The target was adapter protein MecA 1/2 from Bacillales.

Target sequence: MRLERLTVNKIKIFLTSDDLLDRGLSKDDIWKDSIKWHQLFHDMLEEASEEFDVEIQGSVAVEIFSLQAQGMIMIITVDEYIDEDEDEILFDGFVEMQVRVEGRENLLYQFECIEDIIDLSHRLFTLQIYGGSLFSYNHHYYLLMNNIEPSVVESIAAFLSEYGNPSILSTHVLAEYGNLIIENKAVETIKKYFK

Starting minibinder sequence: GEEEAVRRVRAAVREAAEDGAKAEFIARYRFNYGDEEFFSVAADIMFYLFQLSEGEISHEEFADRMSDVVRRFFRIRERKRQ

Co-folded model of the target and the binder:
Amino acid sequence: MRLERLTVNKIKIFLTSDDLLDRGLSKDDIWKDSIKWHQLFHDMLEEASEEFDVEIQGSVAVEIFSLQAQGMIMIITVDEYIDEDEDEILFDGFVEMQVRVEGRENLLYQFECIEDIIDLSHRLFTLQIYGGSLFSYNHHYYLLMNNIEPSVVESIAAFLSEYGNPSILSTHVLAEYGNLIIENKAVETIKKYFK
Amino acid sequence: GEEEAVRRVRAAVREAAEDGAKAEFIARYRFNYGDEEFFSVAADIMFYLFQLSEGEISHEEFADRMSDVVRRFFRIRERKRQ
């Protein structure tokens, strides 16, 4: 099992069949007994908590990526900054499954005010990072950066984190209940119209 | 609602079956970490994804298991919101 810190509150876990065997578990043990799997899952999360010297608790978002025959990636976001009432409104989450091009990633960030997004957009534009979709929903702004090359995702996340906070709000919820302000060209559009 | 979420899961599984080895399943789920009922849902999602990725179950069987997990999620959420 390999652990990687993506942001201050986002952890990436790489898990393969070989990692399970290295823990002394056969495939038969795991596939036949969900109790053993639940214990393993709990142990993996505890290892991630110890690695980053942070307690995984409170509101937690999990994104699971399965590359057929290649293994699984789990991304854990610890969202300890939002109170429980706001969490309930923002956490109308559900299991969402989708298919996308291998090796591309998405980032969704929440912002309190448009000025932060304007400042971010100027910085991203200078770095030749374009695109994104801008939404408003429930008194916040959201920037969705999609189809990001893996080699730059951590770098882009670092820039986004200087101005906003990572969000686990479903893109389905944004599409259905949010207001789409700019589609697919947010960075360059904002740069063009705001100084 | 619950029925729309089940339909979406089944549609996503069908699309992934057609997209072959380049398909990437993305499952998103949110819970309070100390809540065992929601923890169990998250663990089961991981479990079924592993079973599918290892070829232990078919896409149709995976769709059935994921549908059951999604229904369980909605029932847990409804109970806890009361």
């Amino acid at each position: 099992m390999r652990l990687e810190r993506l942001t201050v509150n986002k952890i990436k876990i790489f898990l393969t069949s070989d990692d399970l065997l290295d823990r002394g578990l056969s495939k038969d043990d795991i596939w036949k007994d969900s109790i053993k799997w639940h214990q393993l899952f709990h142990d993996m999360l505890e290892e991630a908590s110890e690695e980053f010297d942070v307690e995984i608790q409170g509101s937690v978002a999990v994104e699971i990526f399965s590359l057929q025959a290649q293994g699984m990636i789990m991304i854990i976001t610890v969202d300890e900054y939002i109170d429980e009432d706001e969490d309930e409104i923002l956490f109308d989450g559900f299991v969402e499954m989708q298919v996308r091009v291998e090796g591309r990633e998405n980032l969704l960030y929440q912002f309190e005010c448009i000025e932060d997004i304007i400042d971010l957009s100027h910085r991203l534009f200078t770095l030749q990072i374009y695109g994104g979709s801008l939404f408003s929903y429930n008194h916040h702004y959201y920037l969705l950066m999609n189809n990001i090359e893996p080699s730059v995702v951590e770098s882009i996340a670092a820039f986004l984190s200087e101005y906003g906070n990572p969000s686990i709000l479903s893109t389905h919820v944004l599409a259905e209940y949010g207001n789409l302000i700019i589609e697919n060209k947010a960075v360059e559009t904002i740069k063009k119209y705001f100084k | 609602g619950e029925e729309e979420a089940v339909r979406r899961v089944r549609a996503a599984v069908r699309e992934a079956a057609e997209d072959g080895a380049k398909a990437e399943f993305i499952a998103r789920y949110r819970f309070n970490y100390g809540d065992e009922e929601f923890f169990s849902v998250a663990a089961d999602i991981m479990f079924y994804l592993f079973q599918l990725s290892e070829g232990e179950i078919s896409h149709e069987e995976f769709a059935d298991r994921m549908s059951d997990v999604v229904r369980r999620f909605f029932r847990i959420r409804e109970r806890k919101r009361q």

Every structure and outcome here was computed by a model, not measured in an experiment.

Trial 1 changed the binder's phenylalanine 73 to valine, and the predicted likelihood of binding stayed about the same. In the third helix, Phe73 had rested against the target's Gly93 and Phe94. Valine touched Gly93 and Val95 instead, so the ring appeared dispensable. The starting design remained the parent, meaning the best design so far, which only an improvement could replace.

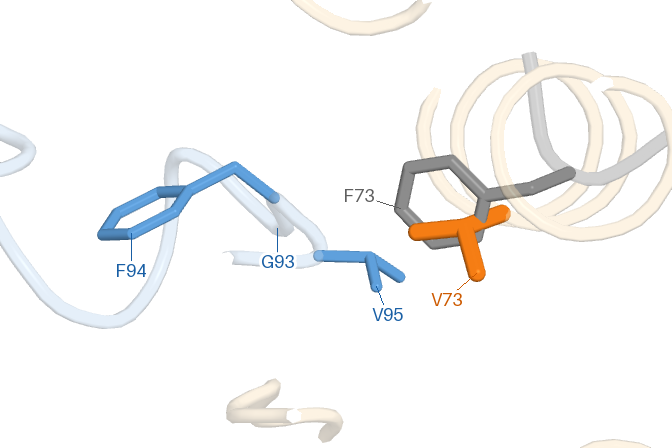
Phenylalanine 73 to valine, with the old side chain in gray, the new one in orange, and target Gly93, Phe94 and Val95 in blue. Only one of the repeated predictions is pictured each time, with dashes for its possible hydrogen bonds; a bond that most other predictions lack is treated as absent in the text.

In trial 2, phenylalanine 25 to valine left the binder about as likely to bind, by the model. Both side chains reached from the binder's strand to the target's Met97. Backbone hydrogen bonds to target Ser66, Glu96 and Gln98 disappeared, and the contacts did not explain why this was tolerated.

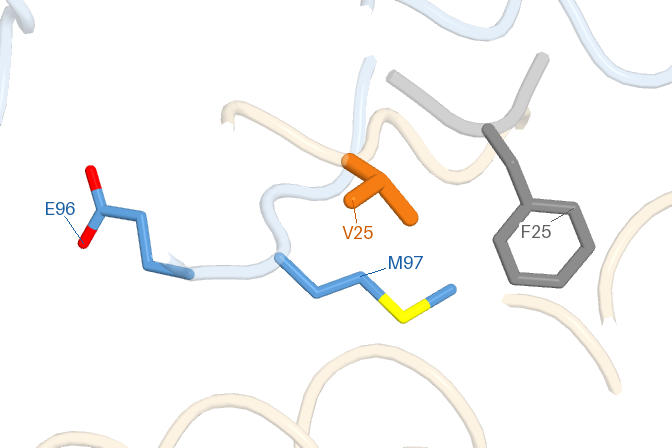
Phenylalanine 25 to valine near target Glu96 and Met97, with the old binder overlaid on the new pose.

Trial 3 combined alanine 21 to leucine with tyrosine 29 to asparagine, and the model saw little difference. Loop position 21 only grazed the target's Gln68 either way. On the strand, Asn29 preserved tyrosine's backbone bond to target Val62 and its contact with Val95, which may have been enough.

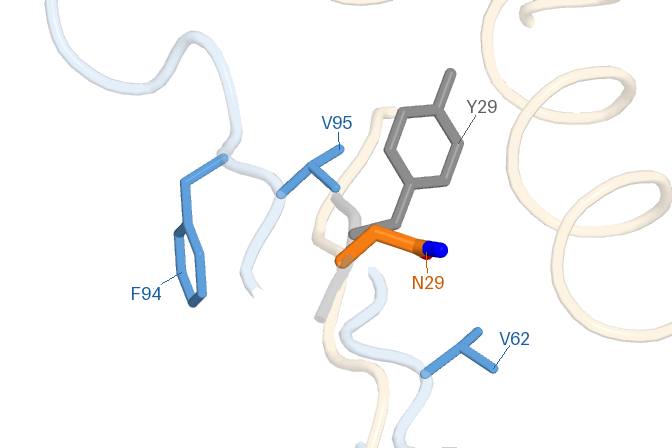
Tyrosine 29 to asparagine, beside target Val62, Phe94 and Val95.

Arginine 28 to proline and serine 40 to glutamate, in trial 4, made predicted binding less likely. Arg28 had formed a salt bridge with the target's Glu63 and a backbone bond with its Glu96. Proline, lacking both a charge and an amide hydrogen, made neither. Glu40, in the binder's second helix, settled against target His38. Disrupted strand pairing was a plausible cause, although neither change was tested alone.

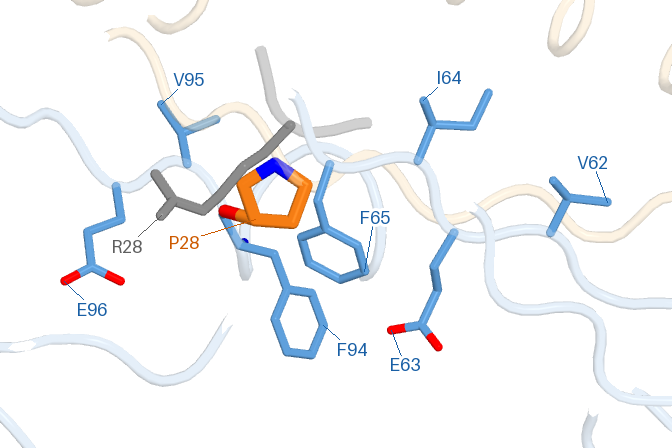
Arginine 28 to proline, among target Val62 to Phe65 and Phe94 to Glu96.

Trial 5 changed lysine 22 to alanine and left the modelled chance of binding essentially unchanged. This loop residue had only brushed the target's Arg100 and Glu102, and alanine was similarly peripheral, so there seemed little to lose.

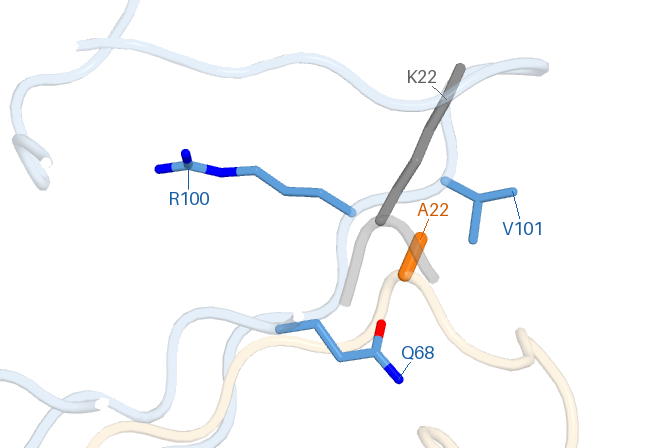
Lysine 22 to alanine near target Gln68, Arg100 and Val101, with the old binder overlaid on the new pose.

Trial 6 paired phenylalanine 47 to lysine with leucine 49 to methionine, and the model judged the design more likely to bind. Both sat in the second helix. Phe47 had touched the target's Ile30, Trp31 and Trp37, whereas lysine kept only Trp37. Met49 retained target Ile64 and exchanged Met72 for Ser66, where it also made a hydrogen bond involving the backbone. Flexible methionine may have fitted better, but the credit belonged to the pair, which became part of the new parent.

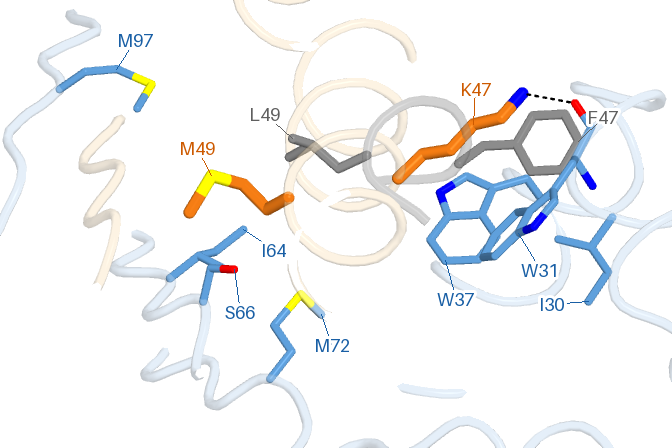
Phenylalanine 47 to lysine and leucine 49 to methionine, with target Ile30, Trp31, Trp37, Ile64, Ser66 and Met72.

With isoleucine 26 to methionine and arginine 30 to alanine, trial 7 was far less likely to bind, by the model. In the parent's strand, Ile26 had lain against the target's Phe65 and Gln98, and Arg30 against its Ala61 and Phe94. The model could not place the variant reliably, so its contacts offered no explanation.

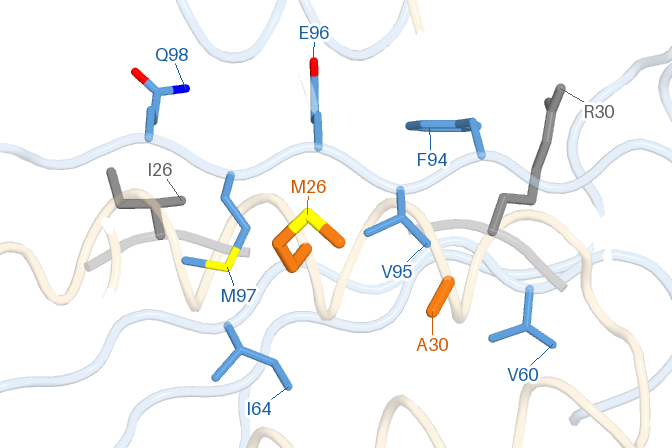
Arginine 30 to alanine and isoleucine 26 to methionine, overlaid on the earlier design's pose beside target Val60, Ile64 and Phe94 to Gln98.

In trial 8, glutamate 56 to tryptophan raised the predicted likelihood of binding. The loop glutamate had formed a salt bridge with the target's Lys27 and touched its Trp31. Tryptophan leaned on Lys27, while the binder's Ile57 picked up Trp31. A broad ring against the lysine apparently served better than the charge pair, and the change was carried forward.

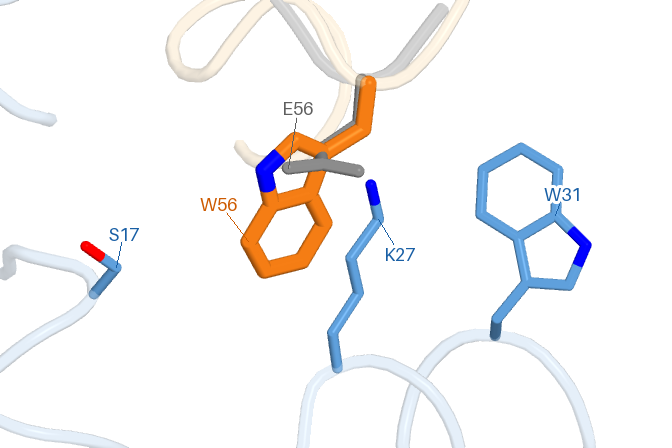
Glutamate 56 to tryptophan, beside target Ser17, Lys27 and Trp31.

Trial 9 changed alanine 27 to phenylalanine, which the model found less likely to bind. The backbone bond to target Ile64 survived, and the ring reached Val95, Glu96 and Met97. However, the binder's Ile26 and Tyr29 lost their packing against target Gln98 and Val62, respectively, suggesting that the added bulk unsettled the strand.

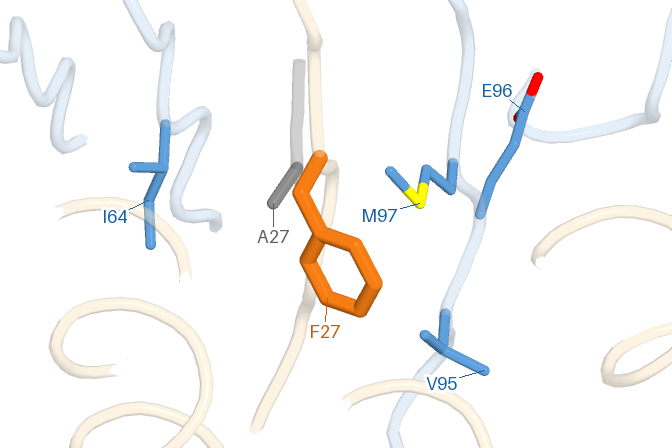
Alanine 27 to phenylalanine, among target Ile64, Val95, Glu96 and Met97.

Serine 40 to alanine and tryptophan 56 to glutamate, in trial 10, lowered the modelled chance of binding. Position 40 made only glancing contact with the target's His38 in either form. Glu56 touched target Trp31 in place of Lys27. Since this reversed trial 8, losing tryptophan was the likelier cause.

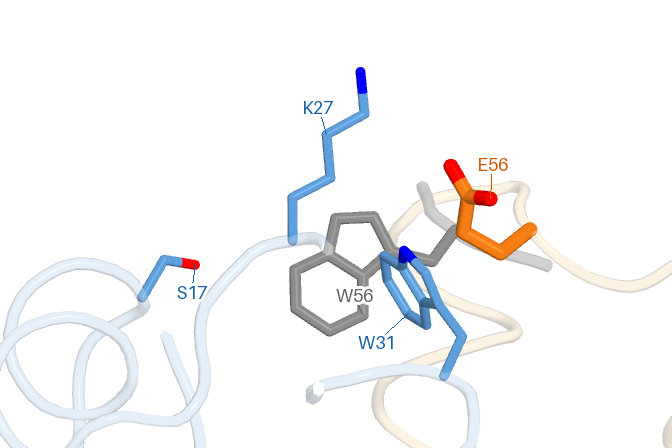
Tryptophan 56 to glutamate, beside target Ser17, Lys27 and Trp31.

Trial 11 joined alanine 27 to glycine with tryptophan 56 to glutamate, and predicted binding became far less likely. Gly27 kept the backbone bond to target Ile64, and Glu56 regained its salt bridge with target Lys27, but neighbouring strand residues lost contacts with the target's Ile64, Gln98 and Val99. Glycine's flexibility may have loosened the strand, adding to the cost of removing tryptophan.

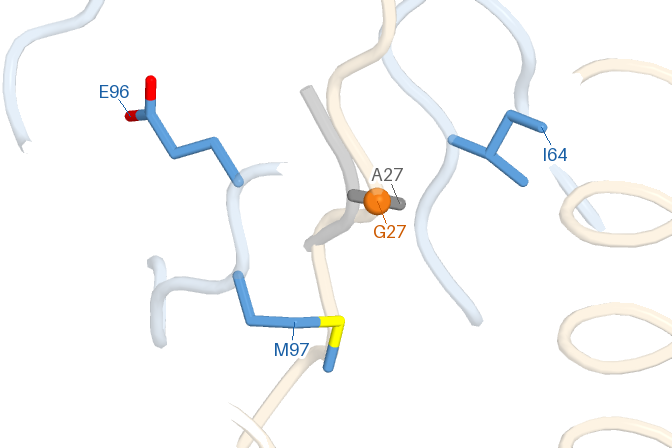
Alanine 27 to glycine, with target Ile64, Glu96 and Met97.

In trial 12, lysine 22 to aspartate and alanine 27 to leucine gave a design less likely to bind, by the model. In this parent Lys22 had a backbone bond to target Glu102, which aspartate lost. Leu27 likewise lost the backbone bond to target Ile64. This was consistent with a poor fit for bulk at position 27, though either change could have contributed.

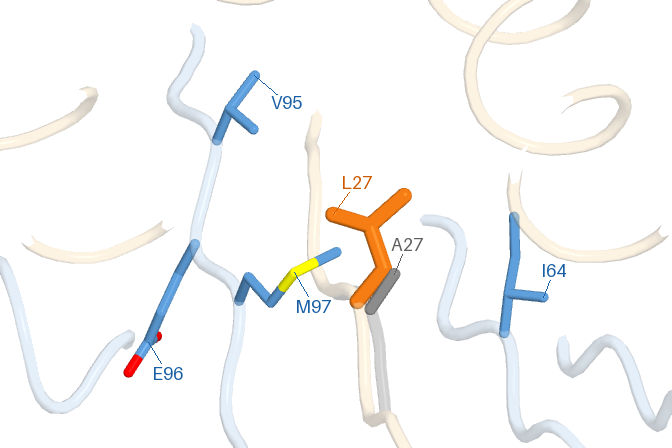
Alanine 27 to leucine, among target Ile64, Val95, Glu96 and Met97.

Trial 13 changed glutamate 4 to aspartate and isoleucine 26 to methionine, and the predicted likelihood of binding fell. Position 4, in the first helix, had no lasting target contact in either form. Met26 held the target's Phe65 and Gln98 but lost Arg100, perhaps because branched isoleucine suited the strand better. The fall was milder than in trial 7, hinting that removing Arg30 had mattered there, although the parents differed.

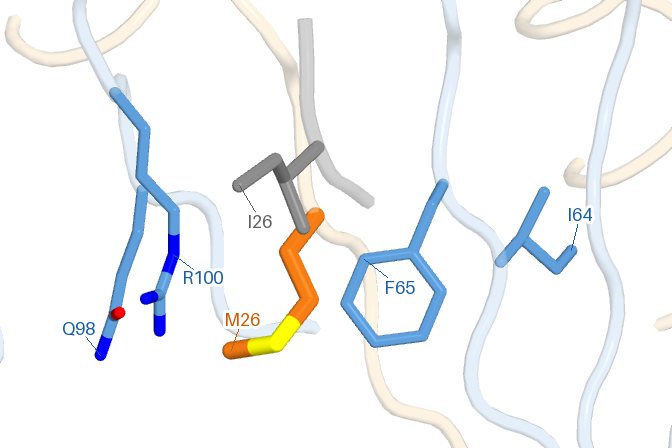
Isoleucine 26 to methionine, with target Ile64, Phe65, Gln98 and Arg100.

Tyrosine 33 to leucine and arginine 81 to histidine left trial 14 about level with the parent in the model. In its loop, Leu33 lost target Leu45 but kept Ile56, Gln57, Val60 and the backbone bond to Gly58, so a smaller hydrophobic residue seemed adequate. In the third helix, His81 gave up a salt bridge with target Asp92 at no evident net cost.

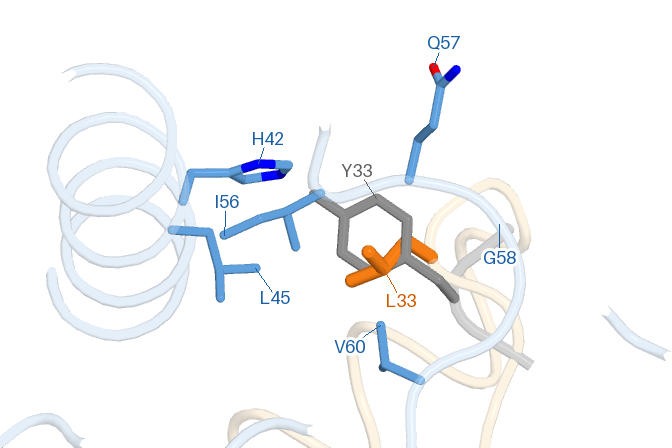
Tyrosine 33 to leucine, among target His42, Leu45, Ile56, Gln57, Gly58 and Val60.

Trial 15 combined alanine 27 to proline with tryptophan 56 to glutamate, and the model rated binding far less likely. Pro27 kept a backbone bond to target Ile64 and touched Met97, but the binder's Phe25 lost its bond to target Ser66. Glu56 again paired with target Lys27. Proline's constrained backbone probably distorted the strand, compounding the loss of tryptophan.

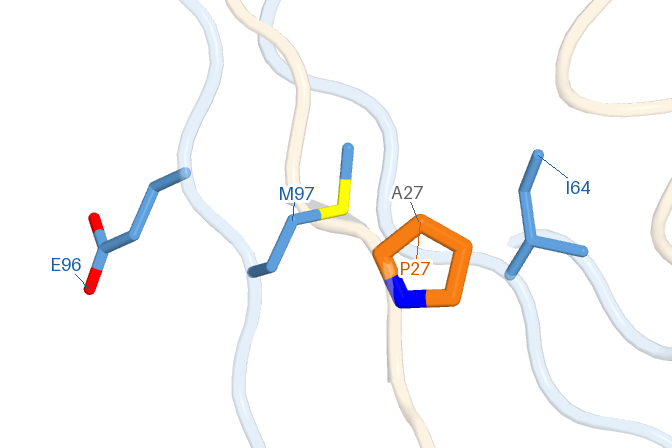
Alanine 27 to proline, with target Ile64, Glu96 and Met97.

In trial 16, phenylalanine 25 to leucine and phenylalanine 73 to valine made binding more likely, by the model. Leu25 kept target Ser66 and Met97 while releasing Val99, and Val73 retained only target Gly93. The binder's Ala12 and Ala27 gained contact with Met97, suggesting a closer fit around that target side chain. Valine 73 alone had been neutral in an earlier parent, which pointed toward leucine without isolating it. Both changes passed into the new parent.

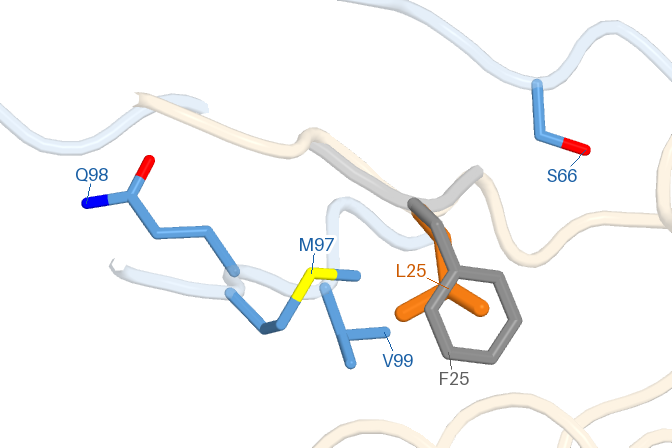
Phenylalanine 25 to leucine, beside target Ser66, Met97, Gln98 and Val99.

Trial 17 changed phenylalanine 31 to asparagine and reduced the predicted chance of binding. At the end of the strand, the ring had nestled against the target's Phe41 and Val60. Asparagine kept only the backbone bond to Val60, and was presumably too small and polar to cover this hydrophobic patch.

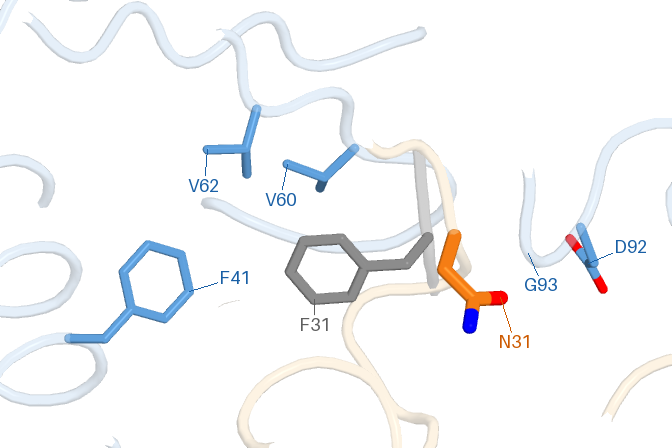
Phenylalanine 31 to asparagine, among target Phe41, Val60, Val62, Asp92 and Gly93.

Leucine 25 to phenylalanine and alanine 42 to methionine, in trial 18, left the design less likely to bind in the model. Phe25 regained target Val99, while the binder's Ala27 lost target Met97. From the second helix, Met42 reached beyond the target's Phe41 to Val62 and Ile64, but its neighbour Ala43 lost contact with Phe41. Crowding, the partial reversal of trial 16, or both could have been responsible.

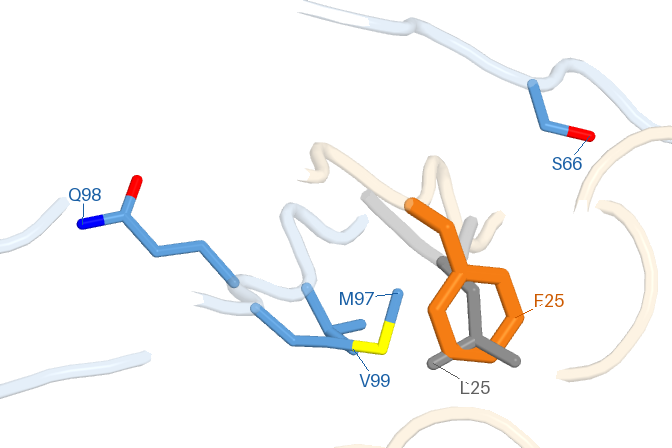
Leucine 25 to phenylalanine, beside target Ser66, Met97, Gln98 and Val99.

The best design overall came from trial 16. It carried phenylalanine 25 to leucine, phenylalanine 47 to lysine, leucine 49 to methionine, glutamate 56 to tryptophan and phenylalanine 73 to valine. The model was confident in its interface and rated it far more likely to bind than the start.

Final sequence: GEEEAVRRVRAAVREAAEDGAKAELIARYRFNYGDEEFFSVAADIMKYMFQLSEGWISHEEFADRMSDVVRRVFRIRERKRQ

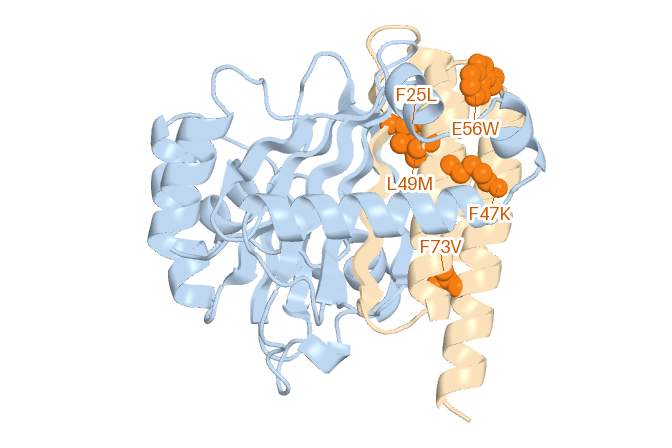
The whole final complex, with the target in pale blue, the binder in pale orange and side chains that differ from the start as orange spheres.

The predictions favored a binder whose strand, residues 24 to 31, paired through its backbone with the target's Val60 to Ser66 on one side and Gly93 to Arg100 on the other. Along that strand, the best combination was leucine at 25 against target Met97, branched isoleucine at 26, small alanine at 27, arginines at 28 and 30 facing target Glu63 and Asp79, and phenylalanine at 31 over target Phe41 and Val60. Several of these preferences rested on paired changes.

The binder's second helix supplied a hydrophobic face, where Phe39, Met46 and Phe50, none of them varied, covered the region around target Trp37, Phe41 and Met72. Here the model favored Lys47 together with Met49, followed by a large aromatic residue, Trp56, against target Lys27, Ile30 and Trp31. Binder positions 29, 33 and 73 tolerated smaller side chains that kept their main contacts.

The predictions argued against proline or glycine in the middle of the strand, bulk at 27 and possibly 42, a small polar residue at 31, and glutamate in place of Trp56. Extra contacts from a larger side chain did not help when neighbouring residues lost theirs.